A nanobody against TolC from Leptospira ryugenii

The surface that this nanobody covered on the outer membrane protein TolC of Leptospira ryugenii consisted of a helical face and the loops beside it. Aliphatic and aromatic side chains lay exposed there, along with serines, threonines and several acidic residues.

Target sequence: MKIDEALQIMQSSLDSLKESEVIKVSIKVTPELVLLGKGSPFDSLGFVTLMTEMEDRMSRLTGQDIFFNIMEVSNFNIDNPFLSAQAFGEYMISLV

Starting nanobody (VHH): EVQLVESGGGLVQAGESLRLSCAASGSTSGITYTGWYRQPPGKQREGVAAIYGGVFTFYAESVKGRFAISKANAKNTVYLQMNSLRPEDTAVYYCKVGVGRRRYWGQGTQVTVSS

Predicted structure:
């Protein structure tokens, strides 16, 4: 898996959340998009639901029920949590 | 493998309370995530509350102050206390756990809130 493919999984998941009205606006995935932390457009429902939607897509691709453990993302600091789309995409690549 | 069994659902009137339980069995060492999700009639499954790594607790804005997630580690059981229930809370409720890089889902328990 390449980074563009990981970002596309994120984009498809966000599009599904918009269609189901879990989020209210269309969000374009860029490497700088903040998924968690200061500057994130997501509330807690949006973040938790987004993680599950992306897990569903990864699980269909891999044939396994994948769990995204954000504690494994490189440079994740539990005392100041922050996840960019780029960093999370690199984590997704490491799972395959 | 981990097996999850939800219980505690039922039919209640608006304003009443329910407590959901999710009992985990099997290879339960290393659970790092426990979450509750719900699927309202005709809608997509959505997150309700979650405990991540024993440190982060997340709540949907619509349930903050009314719902509380907790766990009893000695029993491998997670709870969702649901107070001041509203008809909009009607859904099938599912628990999810994460162990390492694997996720597991319960089969769901119905909660119906009548006005």
């Amino acid at each position: 898996m390449k980074i563009d493919e990981a970002l596309q999984i994120m984009q498809s998941s966000l599009d599904s959340l918009k269609e189901s009205e879990v989020i209210k606006v269309s969000i374009k995935v860029t490497p700088e998009l903040v998924l968690l932390g200061k500057g994130s457009p997501f509330d807690s429902l949006g973040f938790v639901t987004l993680m599950t939607e992306m897990e569903d897509r990864m699980s269909r691709l891999t044939g396994q029920d994948i769990f995204f453990n954000i504690m494994e993302v490189s440079n994740f600091n539990i005392d100041n949590p922050f996840l960019s789309a780029q960093a999370f995409g690199e984590y997704m690549i490491s799972l395959v | 493998e981990v097996q999850l069994v939800e219980s505690g659902g039922g039919l209640v009137q608006a304003g009443e309370s329910l407590r959901l339980s999710c009992a985990a069995s099997g290879s339960t060492s290393g659970i790092t995530y426990t979450g509750w999700y719900r699927q309202p009639p005709g809608k997509q499954r959505e997150g309700v509350a979650a405990i991540y790594g024993g440190v982060f607790t997340f709540y949907a804005e619509s349930v903050k102050g009314r719902f509380a997630i907790s766990k009893a580690n000695a029993k491998n059981t997670v709870y969702l206390q649901m107070n001041s229930l509203r008809p909009e809370d009607t859904a099938v409720y599912y628990c999810k756990v994460g162990v390492g890089r694997r996720r597991y889902w319960g089969q769901g328990t119905q909660v119906t809130v009548s006005s």

All structures and outcomes here were computed with a predictive model, not measured in an assay. Numbering runs sequentially along each chain and follows no antibody scheme.

At the start, the binder's framework lay against the target helix carrying L45, V48 and T52. CDR2 covered hydrophobic residues including target F47, I70 and I78, while CDR1 and CDR3 met around target F67. Each mutant was compared with the parent sequence, meaning the best design up to that point.

Y33→R/G100→D, in CDR1 and CDR3, was predicted to be strongly deleterious. Binder Y33 had rested against target F67, with G100 grazing F67 and N69, but the mutant could not be placed reliably. Two new charges may have suited that aromatic neighborhood poorly.

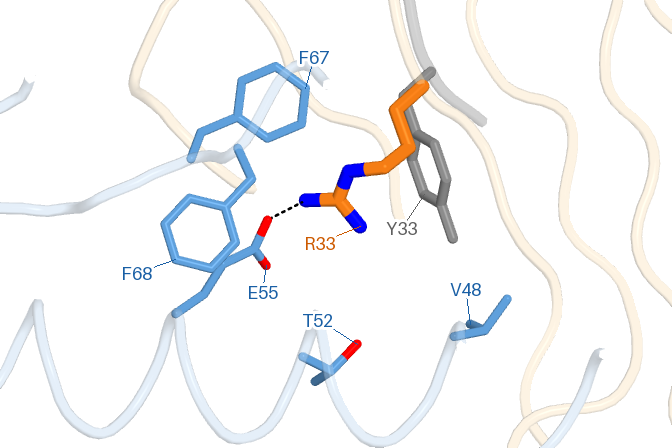
Y33→R near target E55, F67 and F68, with the old side chain gray, the new one orange and target residues blue. Throughout, dashed lines are the polar contacts of just the one model drawn; the text goes by what most predictions agree on, which may be fewer bonds.

T32→W/F56→V was far less likely to bind, by the model. Binder T32 in CDR1 had only brushed target F67 and N69, whereas F56 in CDR2 had covered target F76, I78 and P81. No dependable complex emerged, so added bulk and lost hydrophobic cover both remained possible causes.

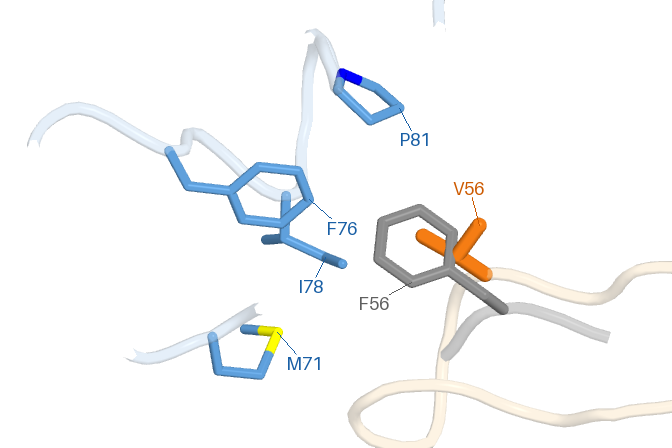
F56→V beside target M71, F76, I78 and P81.

With T32→I/R102→I, predicted affinity increased. Binder I32 settled against target F67 and N69, plausibly because a wholly nonpolar side chain suited the phenyl ring better than threonine did. Position 102 in CDR3 stayed at the fringe of target D65 and F67, and framework E46 lost contact with target L45. Both swaps entered the parent sequence.

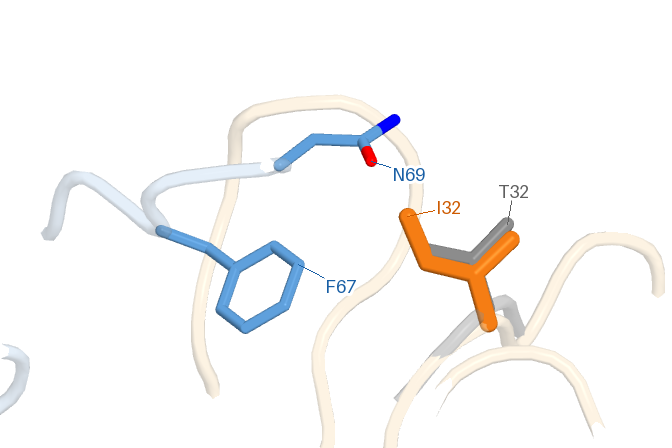
T32→I next to target F67 and N69.

The CDR3 pair R101→H/R103→S was predicted to weaken binding greatly. Binder H101 kept the backbone hydrogen bond with target F67, but a hydrogen bond replaced the salt bridge to target E72. Binder S103 gave up arginine's salt bridges to target E55, D56 and D65, and K96 lost its contacts with target T52 and F67. This mutant alone could not show which loss mattered.

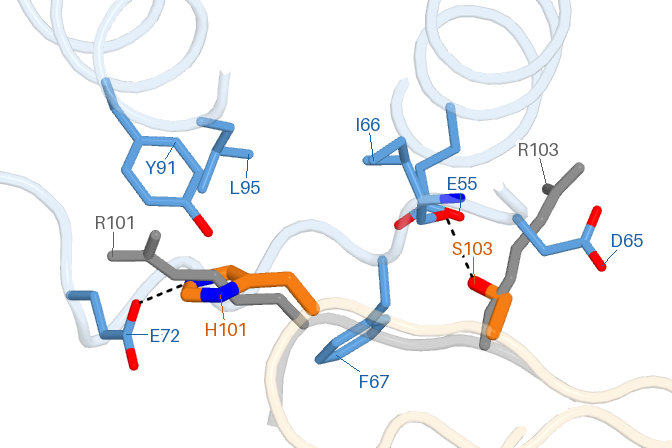
R101→H and R103→S among target E55, D65, F67, E72 and L95.

Predicted affinity was lower for F58→Q in CDR2. The binder's ring had lain against target S44, F47 and V48. Glutamine hydrogen-bonded to S44 and still reached V48 but lost F47, suggesting that a polar amide was a poor substitute on this largely hydrophobic patch.

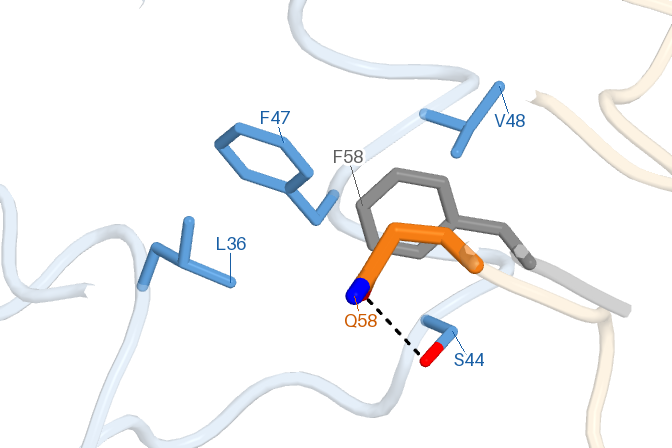
F58→Q with target L36, S44, F47 and V48.

The reversion I102→R was predicted to be neutral. Either side chain only skimmed target D65 and F67. Since this mutant differed from the starting design solely by T32→I, it pointed to that swap as the source of the earlier gain. The parent sequence retained I102.

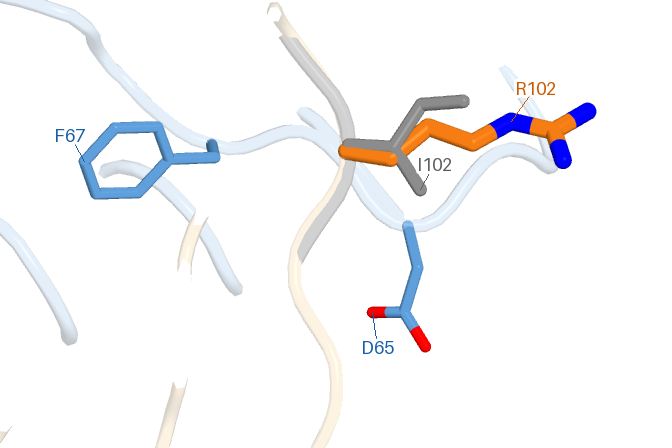
I102→R beside target D65 and F67.

For Y52→D/R101→Q, predicted affinity decreased sharply. Binder Y52 in CDR2 had leaned on target F67 and I70 and hydrogen-bonded to the backbone of F68 and I70, while binder R101 had paired with target E72. The mutant's placement was uncertain. Losing the ring, the salt bridge or both could have been responsible.

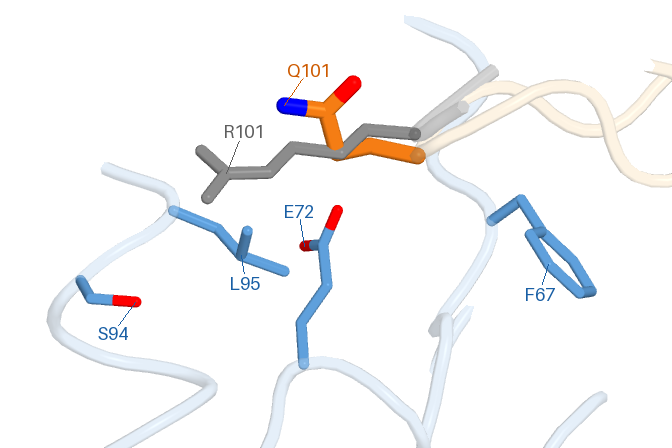
R101→Q, overlaid on the earlier design's pose, with target F67, E72, S94 and L95.

G98→F in CDR3 made the nanobody much less likely to bind, by the model. The glycine had made only glancing contact with target F67, and the mutant yielded no trustworthy arrangement. There may have been no room for a ring, or the loop may have needed glycine's backbone freedom.

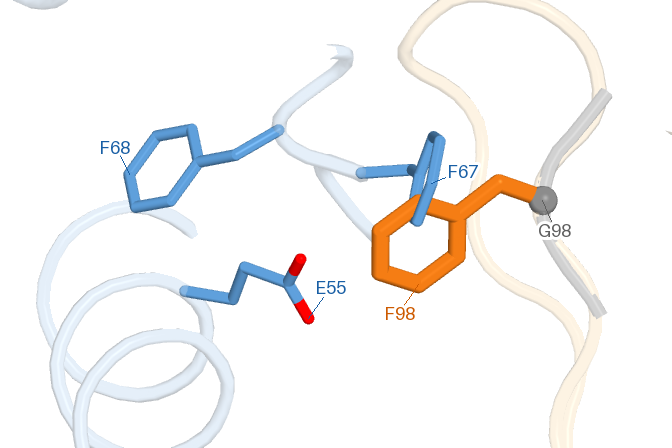
G98→F, overlaid on the earlier design's pose, near target E55, F67 and F68.

F58→I/G98→D was predicted to be highly deleterious. It replaced the ring facing target S44, F47 and V48 and put a charge where glycine had bordered target F67. The complex could not be modelled with confidence. Another loss of binder G98 was a plausible cause, but the effect of isoleucine was not separated out.

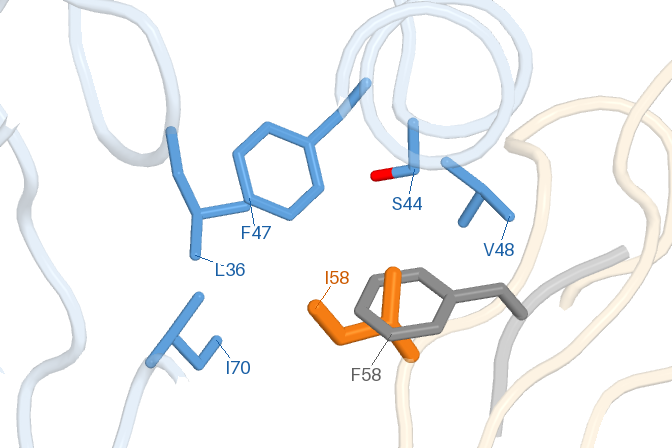
F58→I among target L36, S44, F47, V48 and I70.

V55→Y/G100→W, in CDR2 and CDR3, was predicted to weaken binding. Binder Y55 met target I78 just as valine had, and W100 stayed marginal to target F67 and N69 while also brushing E72. These contacts did not explain the decline.

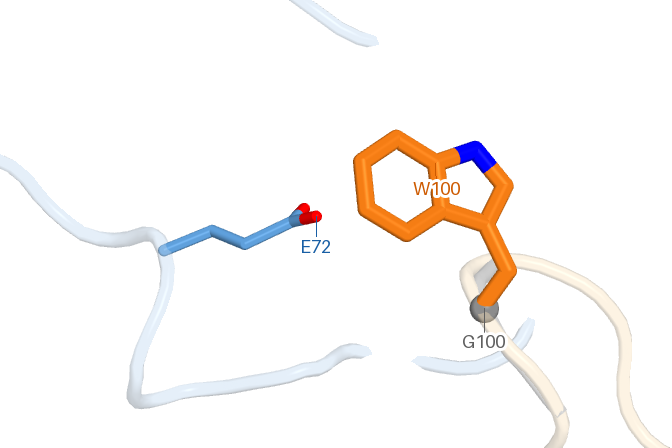
G100→W with target E72.

I102→Y left predicted affinity essentially unchanged. The tyrosine skirted target Q64 as well as D65 and F67 without engaging any closely, as might be expected at a tolerant edge position. The swap was not kept.

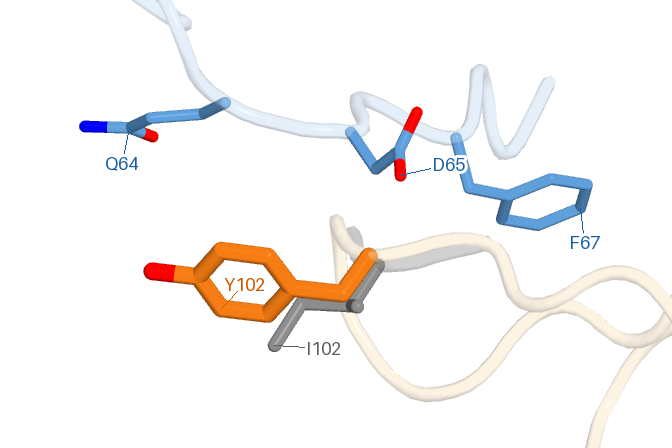
I102→Y near target Q64, D65 and F67.

F58→L was predicted to be beneficial. Leucine preserved the contacts with target S44, F47 and V48, while binder A50 gained target V48 and binder F56 gained target L36 and I70. A smaller hydrophobic side chain may have let CDR2 sit more snugly. There were losses too, including the salt bridge from binder R45 to target D56. L58 joined the parent sequence.

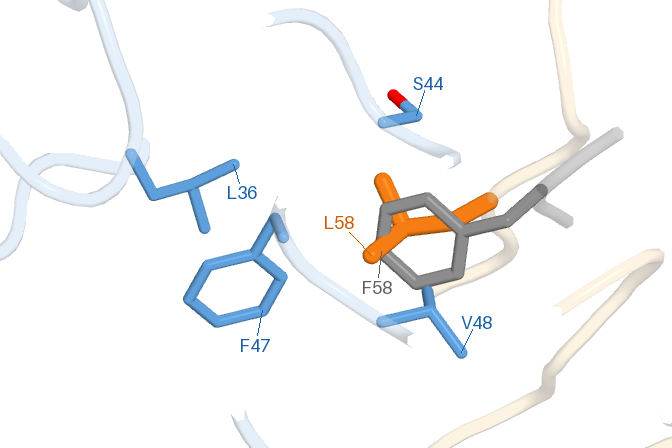
F58→L beside target L36, S44, F47 and V48.

On its own, R103→S was predicted to strengthen binding. Arginine's salt bridges to target E55, D56 and D65 disappeared, and serine made little contact. However, binder R101 added a backbone hydrogen bond with target I66, binder I102 closed onto target D65, and binder Y52 exchanged target F67 for N69. The short side chain perhaps allowed better backbone pairing by CDR3, and it was carried forward. This cast suspicion on H101 in the earlier double mutant, although position 58 had also changed since then.

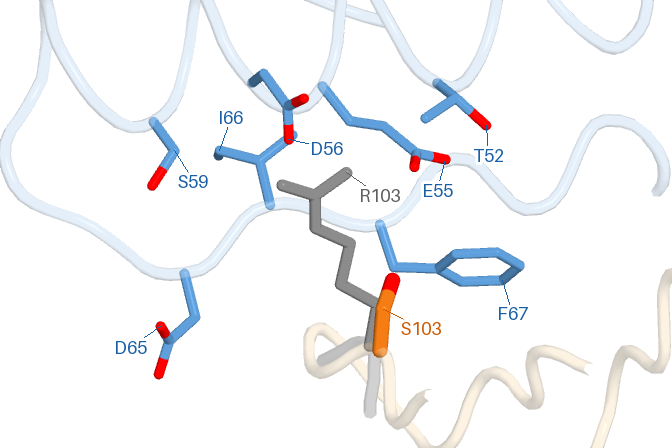
R103→S with target E55, D56, D65, I66 and F67.

Predicted affinity was far lower after F56→L. The binder's phenylalanine had spanned target L36, I70, F76, I78 and P81, of which leucine reached only I78 and P81. The backbone bond between binder R101 and target I66 also went. This broad hydrophobic patch apparently needed the reach of a ring.

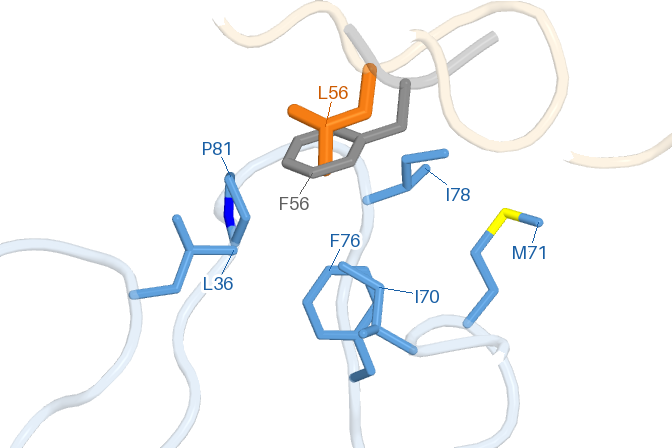
F56→L among target L36, I70, F76, I78 and P81.

G100→E was predicted to weaken binding severely. Like glycine, glutamate scarcely met target F67, but binder K96 lost its contact with F67 and binder R101 its backbone bond to target I66. Since every mutant replacing G100 had fared worse, a side chain here may have disturbed the shape of CDR3.

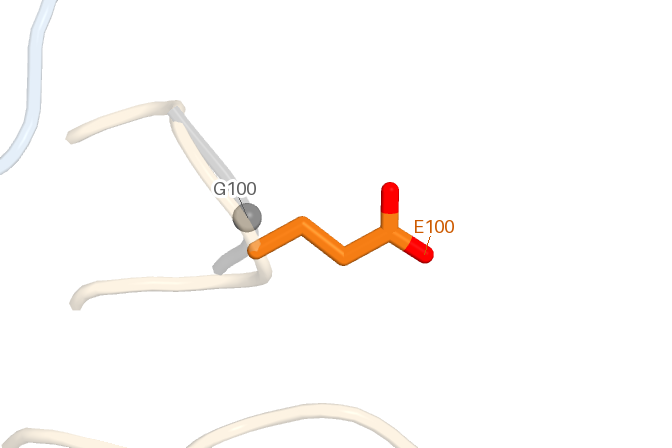
G100→E, with no target residue near enough to be drawn.

I32→T/Y59→R was less likely to bind, by the model. Threonine loosened the contact with target F67 and N69, position 59 in CDR2 remained peripheral to target S44, and binder A50 lost target V48. The result agreed with the earlier evidence for I32, though R59 could have contributed.

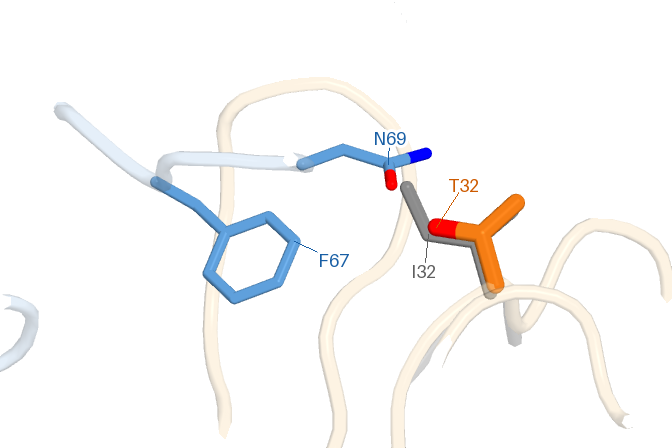
I32→T next to target F67 and N69.

The best design overall carried T32→I/F58→L/R102→I/R103→S. Its predicted affinity was much higher than that of the starting nanobody, and its interface was modelled with confidence.

Final sequence: EVQLVESGGGLVQAGESLRLSCAASGSTSGIIYTGWYRQPPGKQREGVAAIYGGVFTLYAESVKGRFAISKANAKNTVYLQMNSLRPEDTAVYYCKVGVGRISYWGQGTQVTVSS

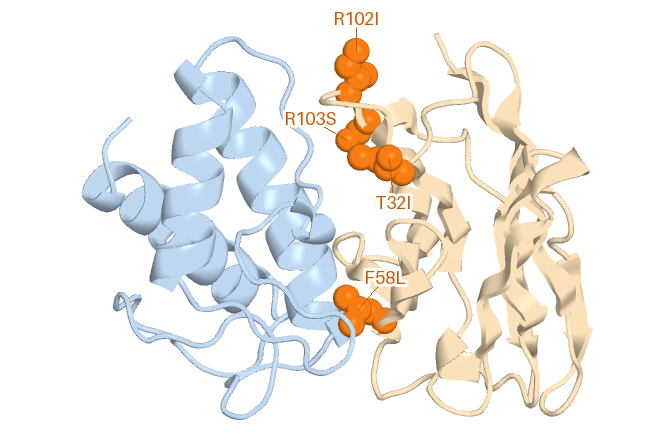
The whole final complex, with the target pale blue, the binder pale orange and side chains that differ from the start as orange spheres.

Taken together, the predictions favored hydrophobic binder side chains sized to each patch: isoleucine at 32 against target F67 and N69, phenylalanine at 56 across the patch around target I70 and F76, and leucine at 58 against target F47 and V48. In CDR3 they favored a small serine at 103 alongside R101, which paired with the backbone of target I66 and F67 and formed a salt bridge with E72. Position 102 accepted isoleucine, arginine or tyrosine. Binder Y33, Y37, Y52 and K96 also carried the interface, though none was swapped alone. The predictions argued against replacing binder G98 or G100, shrinking F56 or putting a polar side chain at 58, and, less certainly, against placing charges at 33 and 52.